# Mutations in an antibody Fv against a DUF995 domain-containing protein

A methionine on a strand of the target, a DUF995 domain-containing protein from Paracoccaceae, touches both chains of the starting antibody Fv. Around it lie further nonpolar side chains, an arginine and several acidic residues. All structures and binding effects described here are computed, and none is measured.

Target sequence: MRISFLAFLLTAATLAAAEETPVSTETFRAYAEGWTLYFEEDGEPFGAEAFRRDGTVTWKPEGGPCIDGVWGGDETGRICFLYPEAMACWRITRDGDGKIARMEDGSLEIRIVGRDRRPLVCGDEPAI

Starting Fv: VH: DVQLQESGPSLVKPSQTLSLTCSVTGDLFFEGALSWIRKFPGNRLEYMGYVFLNDYTYYNPSLKSRISITRDTSKNQYYLDLNSVTTEDTATYYCANILLEYWGQGTLVTVSA VL: DIVLTQSPATLSVTPGNSVSLSCRASQSIYISVHWYQQKSHESPRLLIKYASTLESGIPSRFRGRGRGTRFRLSINSVETEDFGMYFCQQDKKFPFTFGGGTKLEIK

Computed backbone of the complex, before any changes:
């Protein structure tokens, strides 16, 4: 048992994840406003979201049409996006130089993998 | 602490506009977003819509040609207008934050000739 | 619209006994269902978020469970203050919708 306990402790130490820290609504706003943010789920492109300073957003899911909406947050760091058909609320954490967004209902985890100042290209895809 | 209080007339005549005010004390968060909900006789609840940042709105399709939700952020007040009412619009009207976590006390509006 | 169907419509119980209320969704809403209590002459009170998360200040005798299309609210050892209406609500898609309610009354 003591040998097994030491083995478990060494295994836990070698598998310890990097410490994540919460990102406040205000910190996220400063990061996102005026930018297009790019997202991945499990290393695959998930979509991009353009954030405007007036609180409006445009979401382009990977392979899908652009969808316009708005966003806001509360003092606990809960970030919500409102689109014509749905609402989604998220919590953001910093993981090293990256950021992780987890949907509040626990159904989805995505990574913010980059940002730039370019507008989204919505192309010929049908408006929703 | 947040408090929401509905106010307006308790009696409205058919074909008129029902106009209500939600007065808010405290911070609603979510850029001041607010929802309106109504409860009919018989306990049926209906989500009516919301107003959000930059006066972005959502209206339940069942009401879309008749409903207007607006706000005055300088007064921390939110407004519901429902046009061309009938007796079927008799209900208790509530305002609530966008996530429906905090509700006002409700105000009964009767539509009757 | 996503339709939420609650059953039974009325549930009569002697204080101290336990009850279970049902909410069924017309399509999968995963866990995006919330439970409210409404007593006479009061506004709705949030009890449970996301199927099973108890709201702060709500007694532990309340418990929610379920996912997908089938959800239940349980009340262990019903107290006299628990009588009233209970509603489920979904926020997966707009418009948000409510169940028709279950009236919990004294037997």
């Amino acid at each position: 048992m003591r040998i097994s306990f030491l083995a478990f402790l060494l295994t836990a130490a070698t598998l310890a994840a990097a410490e994540e820290t919460p990102v406040s609504t205000e910190t996220f706003r400063a990061y996102a406003e005026g930018w297009t943010l790019y997202f991945e789920e499990d290393g695959e492109p998930f979509g991009a979201e353009a954030f405007r300073r007036d609180g409006t957003v445009t979401w382009k899911p990977e392979g899908g049409p652009c969808i316009d909406g708005v966003w806001g947050g509360d003092e606990t760091g809960r970030i919500c996006f409102l689109y014509p058909e749905a609402m989604a609320c998220w919590r953001i954490t910093r993981d090293g130089d990256g950021k992780i967004a987890r949907m509040e209902d626990g159904s989805l985890e995505i990574r913010i993998v980059g940002r730039d100042r370019r507008p989204l290209v919505c192309g010929d895809e049908p408006a929703i | 602490d947040v408090q929401l209080q509905e106010s307006g007339p308790s009696l409205v005549k058919p074909s008129q506009t029902l106009s209500l005010t939600c007065s808010v004390t405290g911070d609603l968060f979510f850029e001041g977003a607010l929802s309106w909900i109504r409860k009919f006789p018989g306990n049926r609840l209906e989500y009516m819509g919301y107003v959000f940042l930059n006066d972005y709105t959502y209206y339940n399709p069942s009401l879309k040609s008749r409903i207007s939700i607006t706000r005055d952020t300088s007064k921390n007040q939110y407004y519901l207008d429902l046009n061309s009412v009938t007796t079927e619009d008799t209900a208790t009207y509530y305002c609530a934050n966008i996530l429906l976590e905090y509700w006002g006390q409700g105000t009964l509006v009767t539509v009757s000739a | 619209d996503i339709v939420l169907t609650q059953s039974p419509a009325t549930l009569s119980v002697t204080p101290g006994n336990s009850v279970s209320l049902s909410c069924r969704a017309s399509q999968s809403i995963y866990i995006s269902v919330h439970w409210y209590q409404q007593k006479s002459h009061e506004s709705p009170r949030l009890l449970i978020k996301y199927a099973s998360t108890l709201e702060s200040g709500i007694p532990s005798r309340f418990r929610g469970r379920g996912r997908g299309t089938r959800f239940r609210l349980s009340i262990n050892s019903v107290e006299t203050e628990d009588f009233g209406m209970y509603f489920c609500q979904q926020d997966k898609k707009f418009p948000f919708t409510f169940g028709g309610g279950t009236k919990l009354e004294i037997k």

Numbering is sequential along each chain, not by an antibody scheme. Each variant is compared with the baseline, the best design up to that point.

## Light-chain F94→L

Built from the starting design, this variant is predicted to be the weaker binder and is dropped. In CDR-L3, F94 lies against target E85, A86 and the methionine, M87, and forms a backbone hydrogen bond with E85. Leucine loses that bond and the M87 contact, suggesting that the larger ring helps seat the loop.

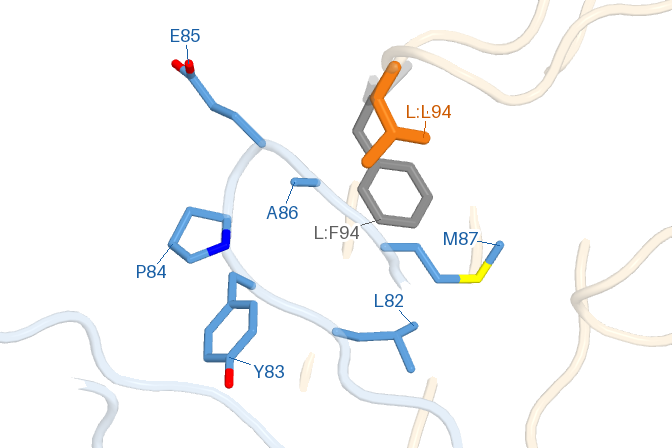
Light-chain F94→L beside target E85, A86 and M87, with the old side chain gray, the new one orange and target residues blue. Only one of the repeated predictions is pictured each time, with dashes for its possible hydrogen bonds; the discussion ignores those that don't recur across predictions.

## Heavy-chain F52→V

This mutation probably leaves predicted binding about as tight, and the baseline stands. In CDR-H2, valine keeps the ring's contacts with target V70 and L82 but not W71. Heavy-chain N54 loses its hydrogen bond to target D54, while heavy-chain F29 and F30 gain packing that may compensate.

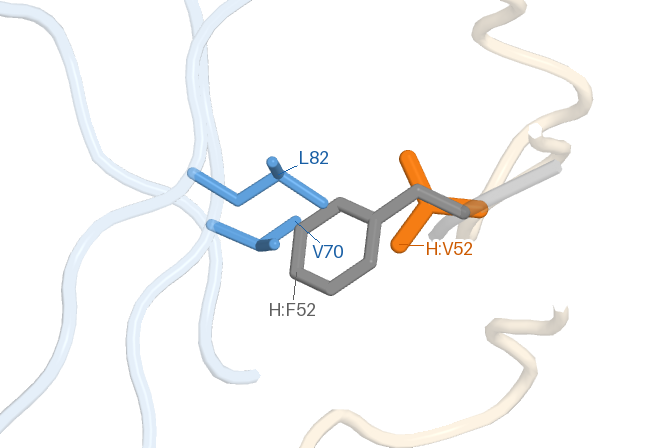
Heavy-chain F52→V near target V70 and L82, with the old binder superimposed on the new pose.

## Heavy-chain I98→P and light-chain Y30→F

This variant is predicted to bind more tightly and becomes the baseline. Proline in CDR-H3 touches target L82, as isoleucine does, while phenylalanine in CDR-L1 adds target G106 to the contacts with D105 and S107. The pose shifts, bringing heavy-chain F30 onto target V70 and F81. Proline may restrain its loop favorably, but this pair alone cannot separate the two effects.

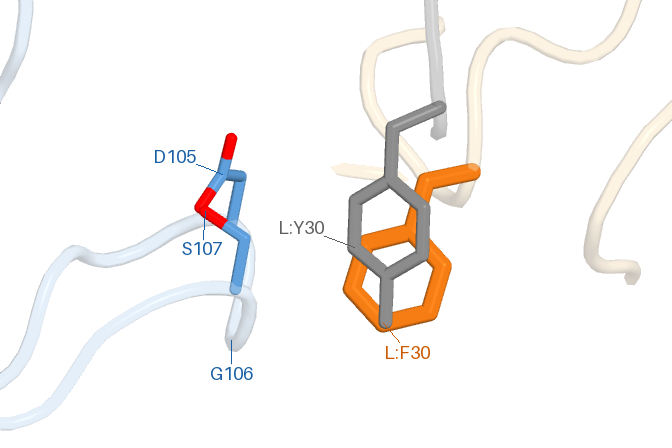
Light-chain Y30→F beside target D105, G106 and S107.

## Heavy-chain L53→E

This CDR-H2 mutation disfavors modelled binding and is not kept. Leucine rests on target D68, G69 and V70. Glutamate touches T56 and V70 and sits near target D54, where like charges probably repel.

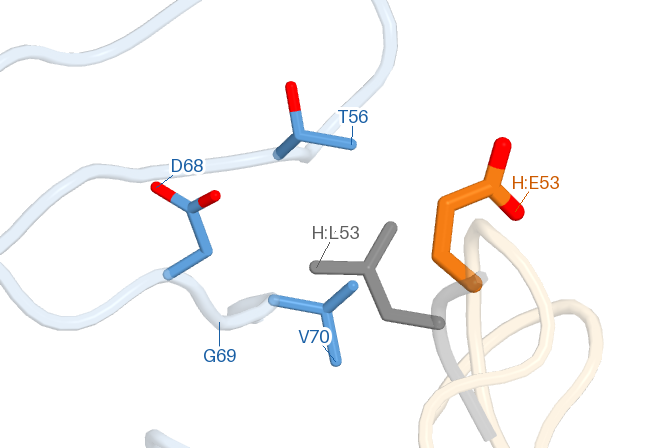
Heavy-chain L53→E with target T56, D68, G69 and V70.

## Heavy-chain F52→I and L53→Q

Relative to the baseline, this variant is a far weaker binder in the prediction and is discarded. Isoleucine lacks the ring's reach to target Y83 and P84, and glutamine leaves the D68–V70 strand for T56. Heavy-chain Y50 also loses its hydrogen bond to target E85. Reduced nonpolar coverage is a plausible cause, though neither mutation is isolated.

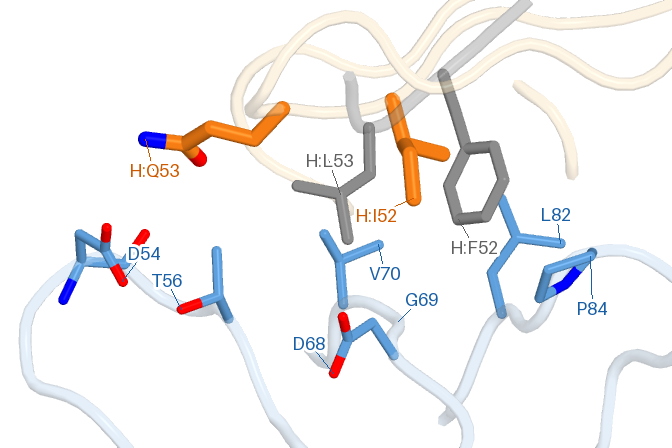
Heavy-chain F52→I and L53→Q among target T56, G69, V70, L82 and P84.

## Heavy-chain F30→Y and Y58→K

These mutations are expected to leave the Fv binding far less tightly, and neither is retained. In the baseline, F30 of CDR-H1 nestles among target V70, W71, C80, F81, L82 and M87, while Y58 of CDR-H2 touches target E85. The variant cannot be placed reliably, so its contacts are unknown. An added hydroxyl may suit that nonpolar patch poorly, but the lysine could also contribute.

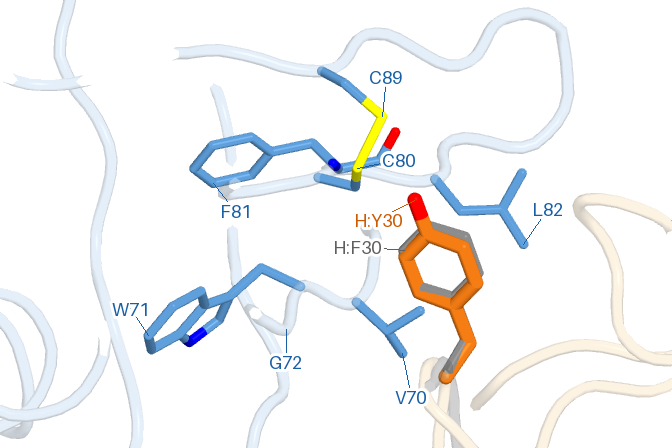
Heavy-chain F30→Y with target V70, W71, C80, F81 and L82.

## Heavy-chain F52→L and Y58→A

Computed binding is tighter for this variant, which becomes the baseline. Leucine keeps target G69, V70 and L82, and alanine touches P84 as well as E85. New hydrogen bonds link heavy-chain Y50 to the target A86 backbone and heavy-chain Y56 to target D68. Together, the smaller side chains may let CDR-H2 settle closer.

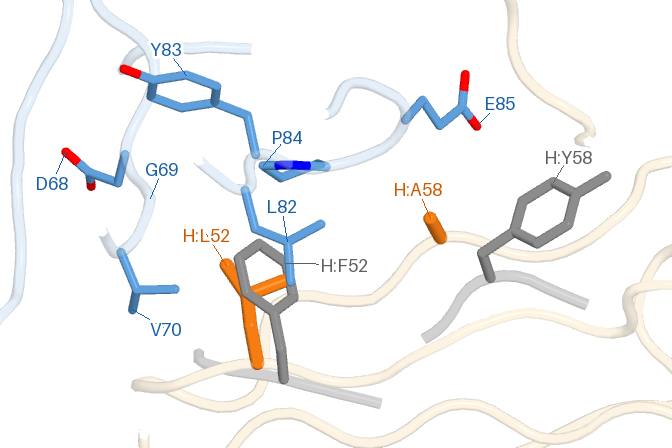
Heavy-chain F52→L and Y58→A beside target G69, V70, L82, P84 and E85.

## Heavy-chain L99→F and light-chain F30→I

This pair strongly disfavors predicted binding and is dropped. In CDR-H3, phenylalanine extends leucine's contacts with target C80 and M87 to L82 and C89, but heavy-chain F30 loses target V70 and F81. The new ring may crowd it. The light-chain isoleucine still touches target S107, and its share of the loss is unresolved.

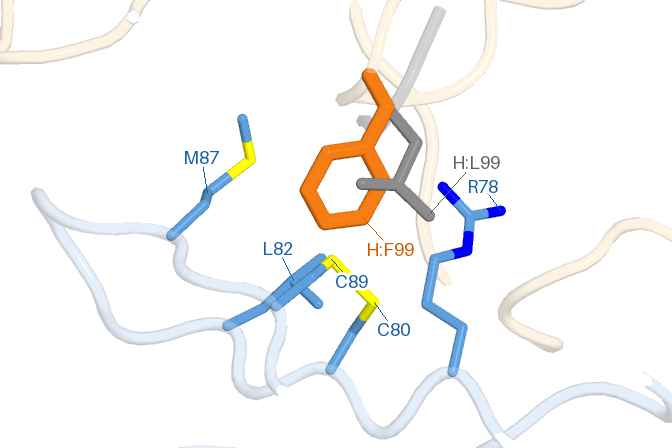
Heavy-chain L99→F near target C80, L82, M87 and C89.

## Heavy-chain Y50→W and light-chain K49→E

The variant is modelled as the weaker binder, so the baseline stays. In CDR-H2, tyrosine hydrogen-bonds to the backbone of target Y83, E85 and A86. Tryptophan packs more widely but bonds only to P84. In the light-chain framework, glutamate replaces a like-charge approach to target R78 with a salt bridge, yet lies near the acidic target E104. Either the lost bonds or that repulsion could outweigh the gains.

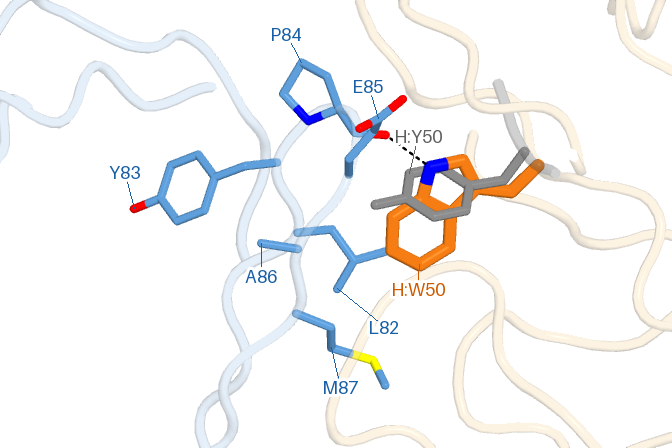
Heavy-chain Y50→W along target residues L82 to M87.

## Heavy-chain Y50→L and L99→R

These mutations probably leave binding much looser, according to the prediction, and are set aside. Leucine at position 50 has no hydroxyl for the backbone bonds and only grazes target L82 and P84. Arginine keeps target M87 but loses C80, and brings a charge to a nonpolar surface. Both changes are plausible liabilities.

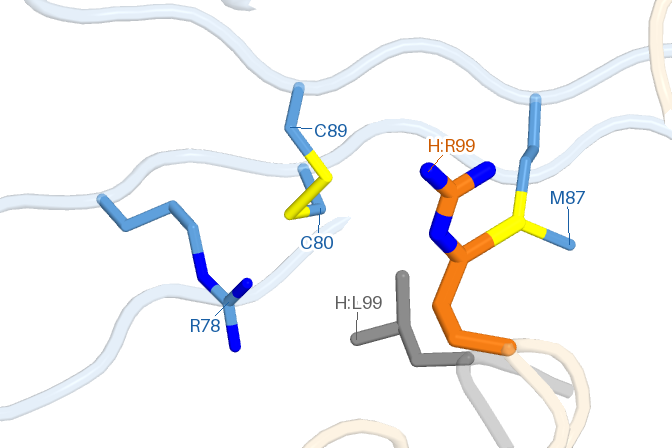
Heavy-chain L99→R with target R78, C80, M87 and C89.

## Heavy-chain T57→D and light-chain S32→L

This variant is computed to bind less tightly than the baseline and is not kept. Heavy-chain position 57 hardly reaches target P84 with either residue. In CDR-L1, leucine replaces serine's hydrogen bond to target D105 with simple packing, and light-chain I31 and K92 lose their bonds to target D105 and S107, respectively. Disruption of this polar network seems the likelier cause.

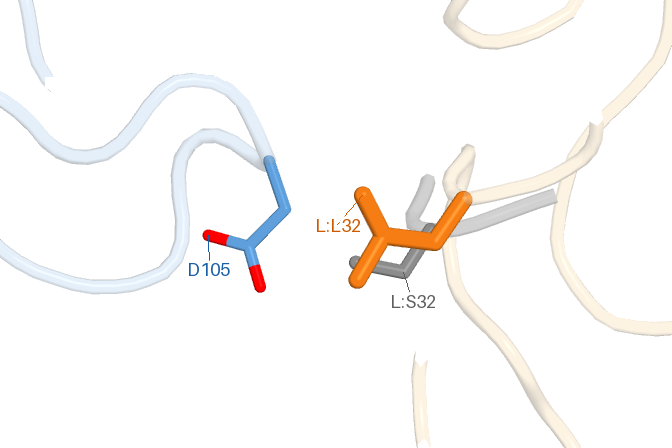
Light-chain S32→L beside target D105.

## Heavy-chain L52→H and Y59→I

Together, these CDR-H2 mutations strongly disfavor modelled binding and are discarded. The more polar histidine keeps target G69 and V70 but loses L82, while isoleucine gives up a faint contact with target E85. Hydrogen bonds from heavy-chain Y50 to target E85 and A86, and from heavy-chain Y56 to target D68, also vanish, suggesting that the loop sits less well.

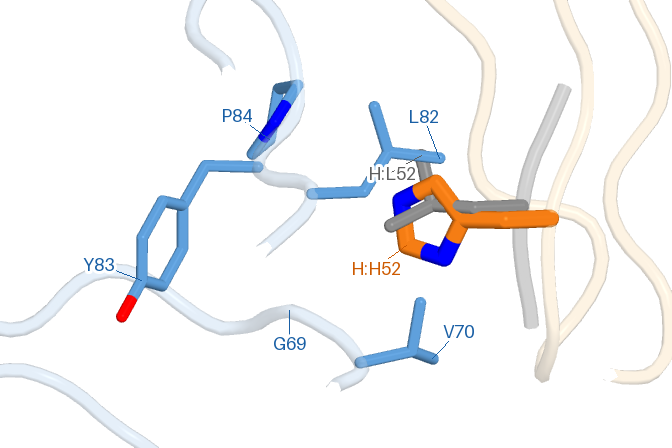
Heavy-chain L52→H near target G69, V70 and L82.

## Light-chain I31→E

This variant is the stronger binder by prediction and becomes the baseline. Like isoleucine, the CDR-L1 glutamate lies against target D105 and shares a backbone hydrogen bond with it. The only added contact is between light-chain F30 and target D105. The contacts do not readily explain why an acid is favored beside another acid.

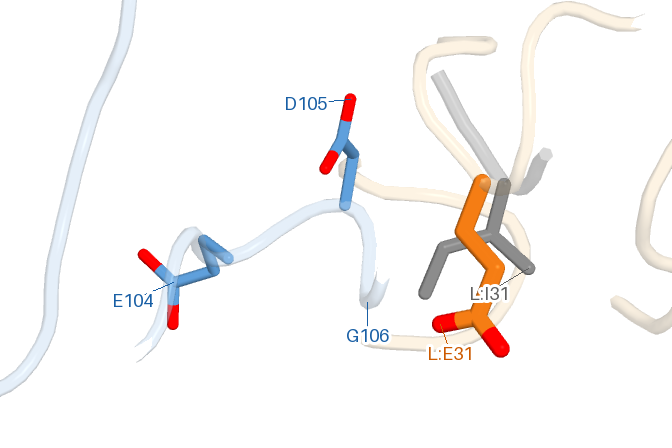
Light-chain I31→E with target E104, D105 and G106.

## Light-chain F30→Y

Restoring tyrosine is expected to leave binding about as tight, and phenylalanine stays. Both rings rest on target D105 and S107, so the hydroxyl appears to matter little at this CDR-L1 position.

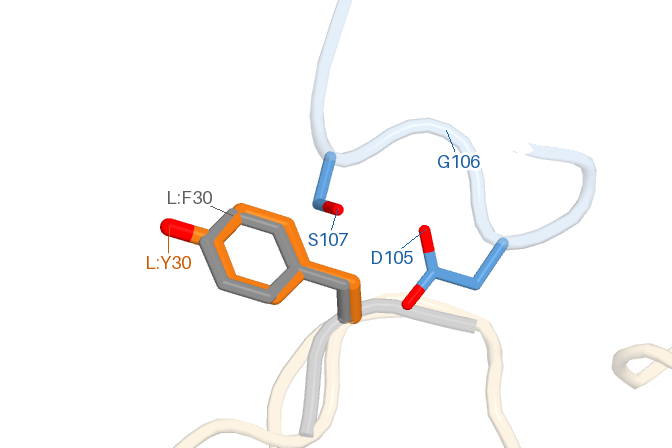
Light-chain F30→Y beside target D105, G106 and S107.

## Heavy-chain P98→I

This reversion is predicted to bind far less tightly than the baseline, so proline remains. Either residue touches target L82, but with isoleucine, heavy-chain L52, L53 and A58 lose target G69, T56 and P84, respectively. Proline therefore seems to act through CDR-H3 shape and the overall pose. It probably also accounts for the earlier gain made alongside light-chain Y30→F.

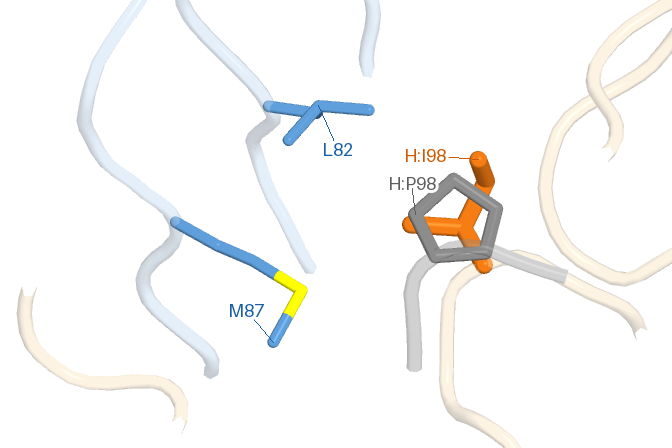
Heavy-chain P98→I near target L82 and M87.

## Heavy-chain Y59→H

This mutation has a roughly neutral influence on computed binding and is not adopted. Both residues only brush target E85, consistent with a peripheral CDR-H2 position. Heavy-chain A58 loses target P84 at no evident cost.

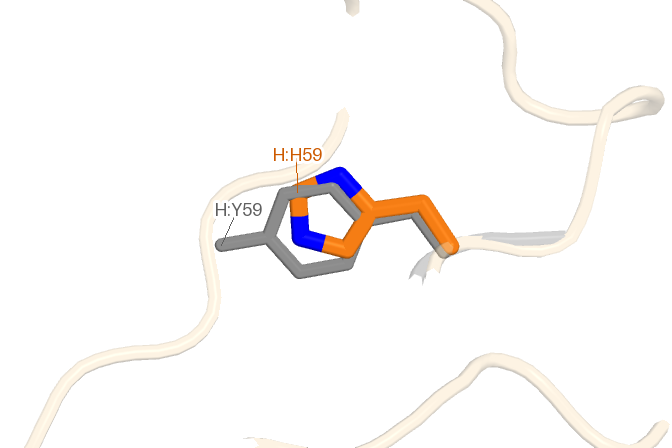
Heavy-chain Y59→H, with no target residue close enough to be drawn.

## The resulting design

The best design overall carries heavy-chain F52→L, Y58→A and I98→P with light-chain Y30→F and I31→E. It is predicted to bind far more tightly than the starting Fv, and its interface is modelled with confidence.

Final Fv: VH: DVQLQESGPSLVKPSQTLSLTCSVTGDLFFEGALSWIRKFPGNRLEYMGYVLLNDYTAYNPSLKSRISITRDTSKNQYYLDLNSVTTEDTATYYCANPLLEYWGQGTLVTVSA VL: DIVLTQSPATLSVTPGNSVSLSCRASQSIFESVHWYQQKSHESPRLLIKYASTLESGIPSRFRGRGRGTRFRLSINSVETEDFGMYFCQQDKKFPFTFGGGTKLEIK

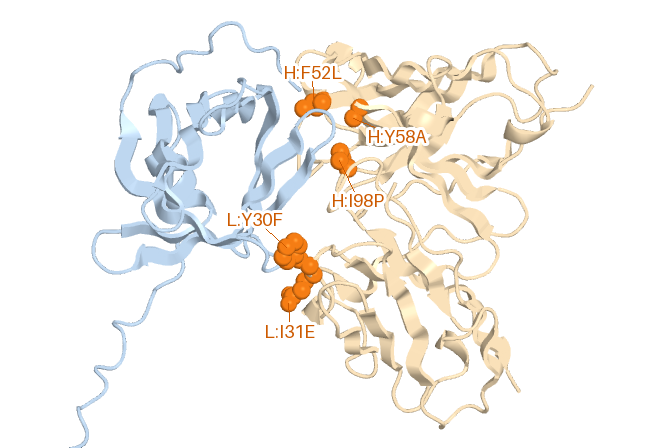
The whole final complex, with the target pale blue, the binder pale orange and side chains that differ from the start as orange spheres.

## What the predictions favor

The predictions favor nonpolar side chains over the target strands bearing V70, C80, L82 and M87. Heavy-chain F29, F30, L52, L53 and L99 and light-chain F96 supply them, with light-chain F94 nearby at target E85. Proline at heavy-chain position 98 has the clearest individual support. Extra bulk is not reliably useful, since the smaller heavy-chain pair L52 and A58 is preferred to the original aromatics.

Around this core, the favored designs keep specific polar contacts. Heavy-chain Y50 bonds to the target backbone at Y83, E85 and A86, heavy-chain Y56 bonds to target D68, and heavy-chain E101 pairs with target R78. Light-chain S32, K92 and the E31 backbone hold target D105. Light-chain position 30 accepts phenylalanine or tyrosine, and heavy-chain position 59 accepts tyrosine or histidine.

Single mutations argue against glutamate at heavy-chain position 53, isoleucine at heavy-chain position 98 and leucine at light-chain position 94. Paired mutations, with less certain attribution, caution against adding polarity at heavy-chain positions 30 or 52, adding bulk or charge at heavy-chain position 99, and removing the hydroxyl of heavy-chain Y50 or light-chain S32.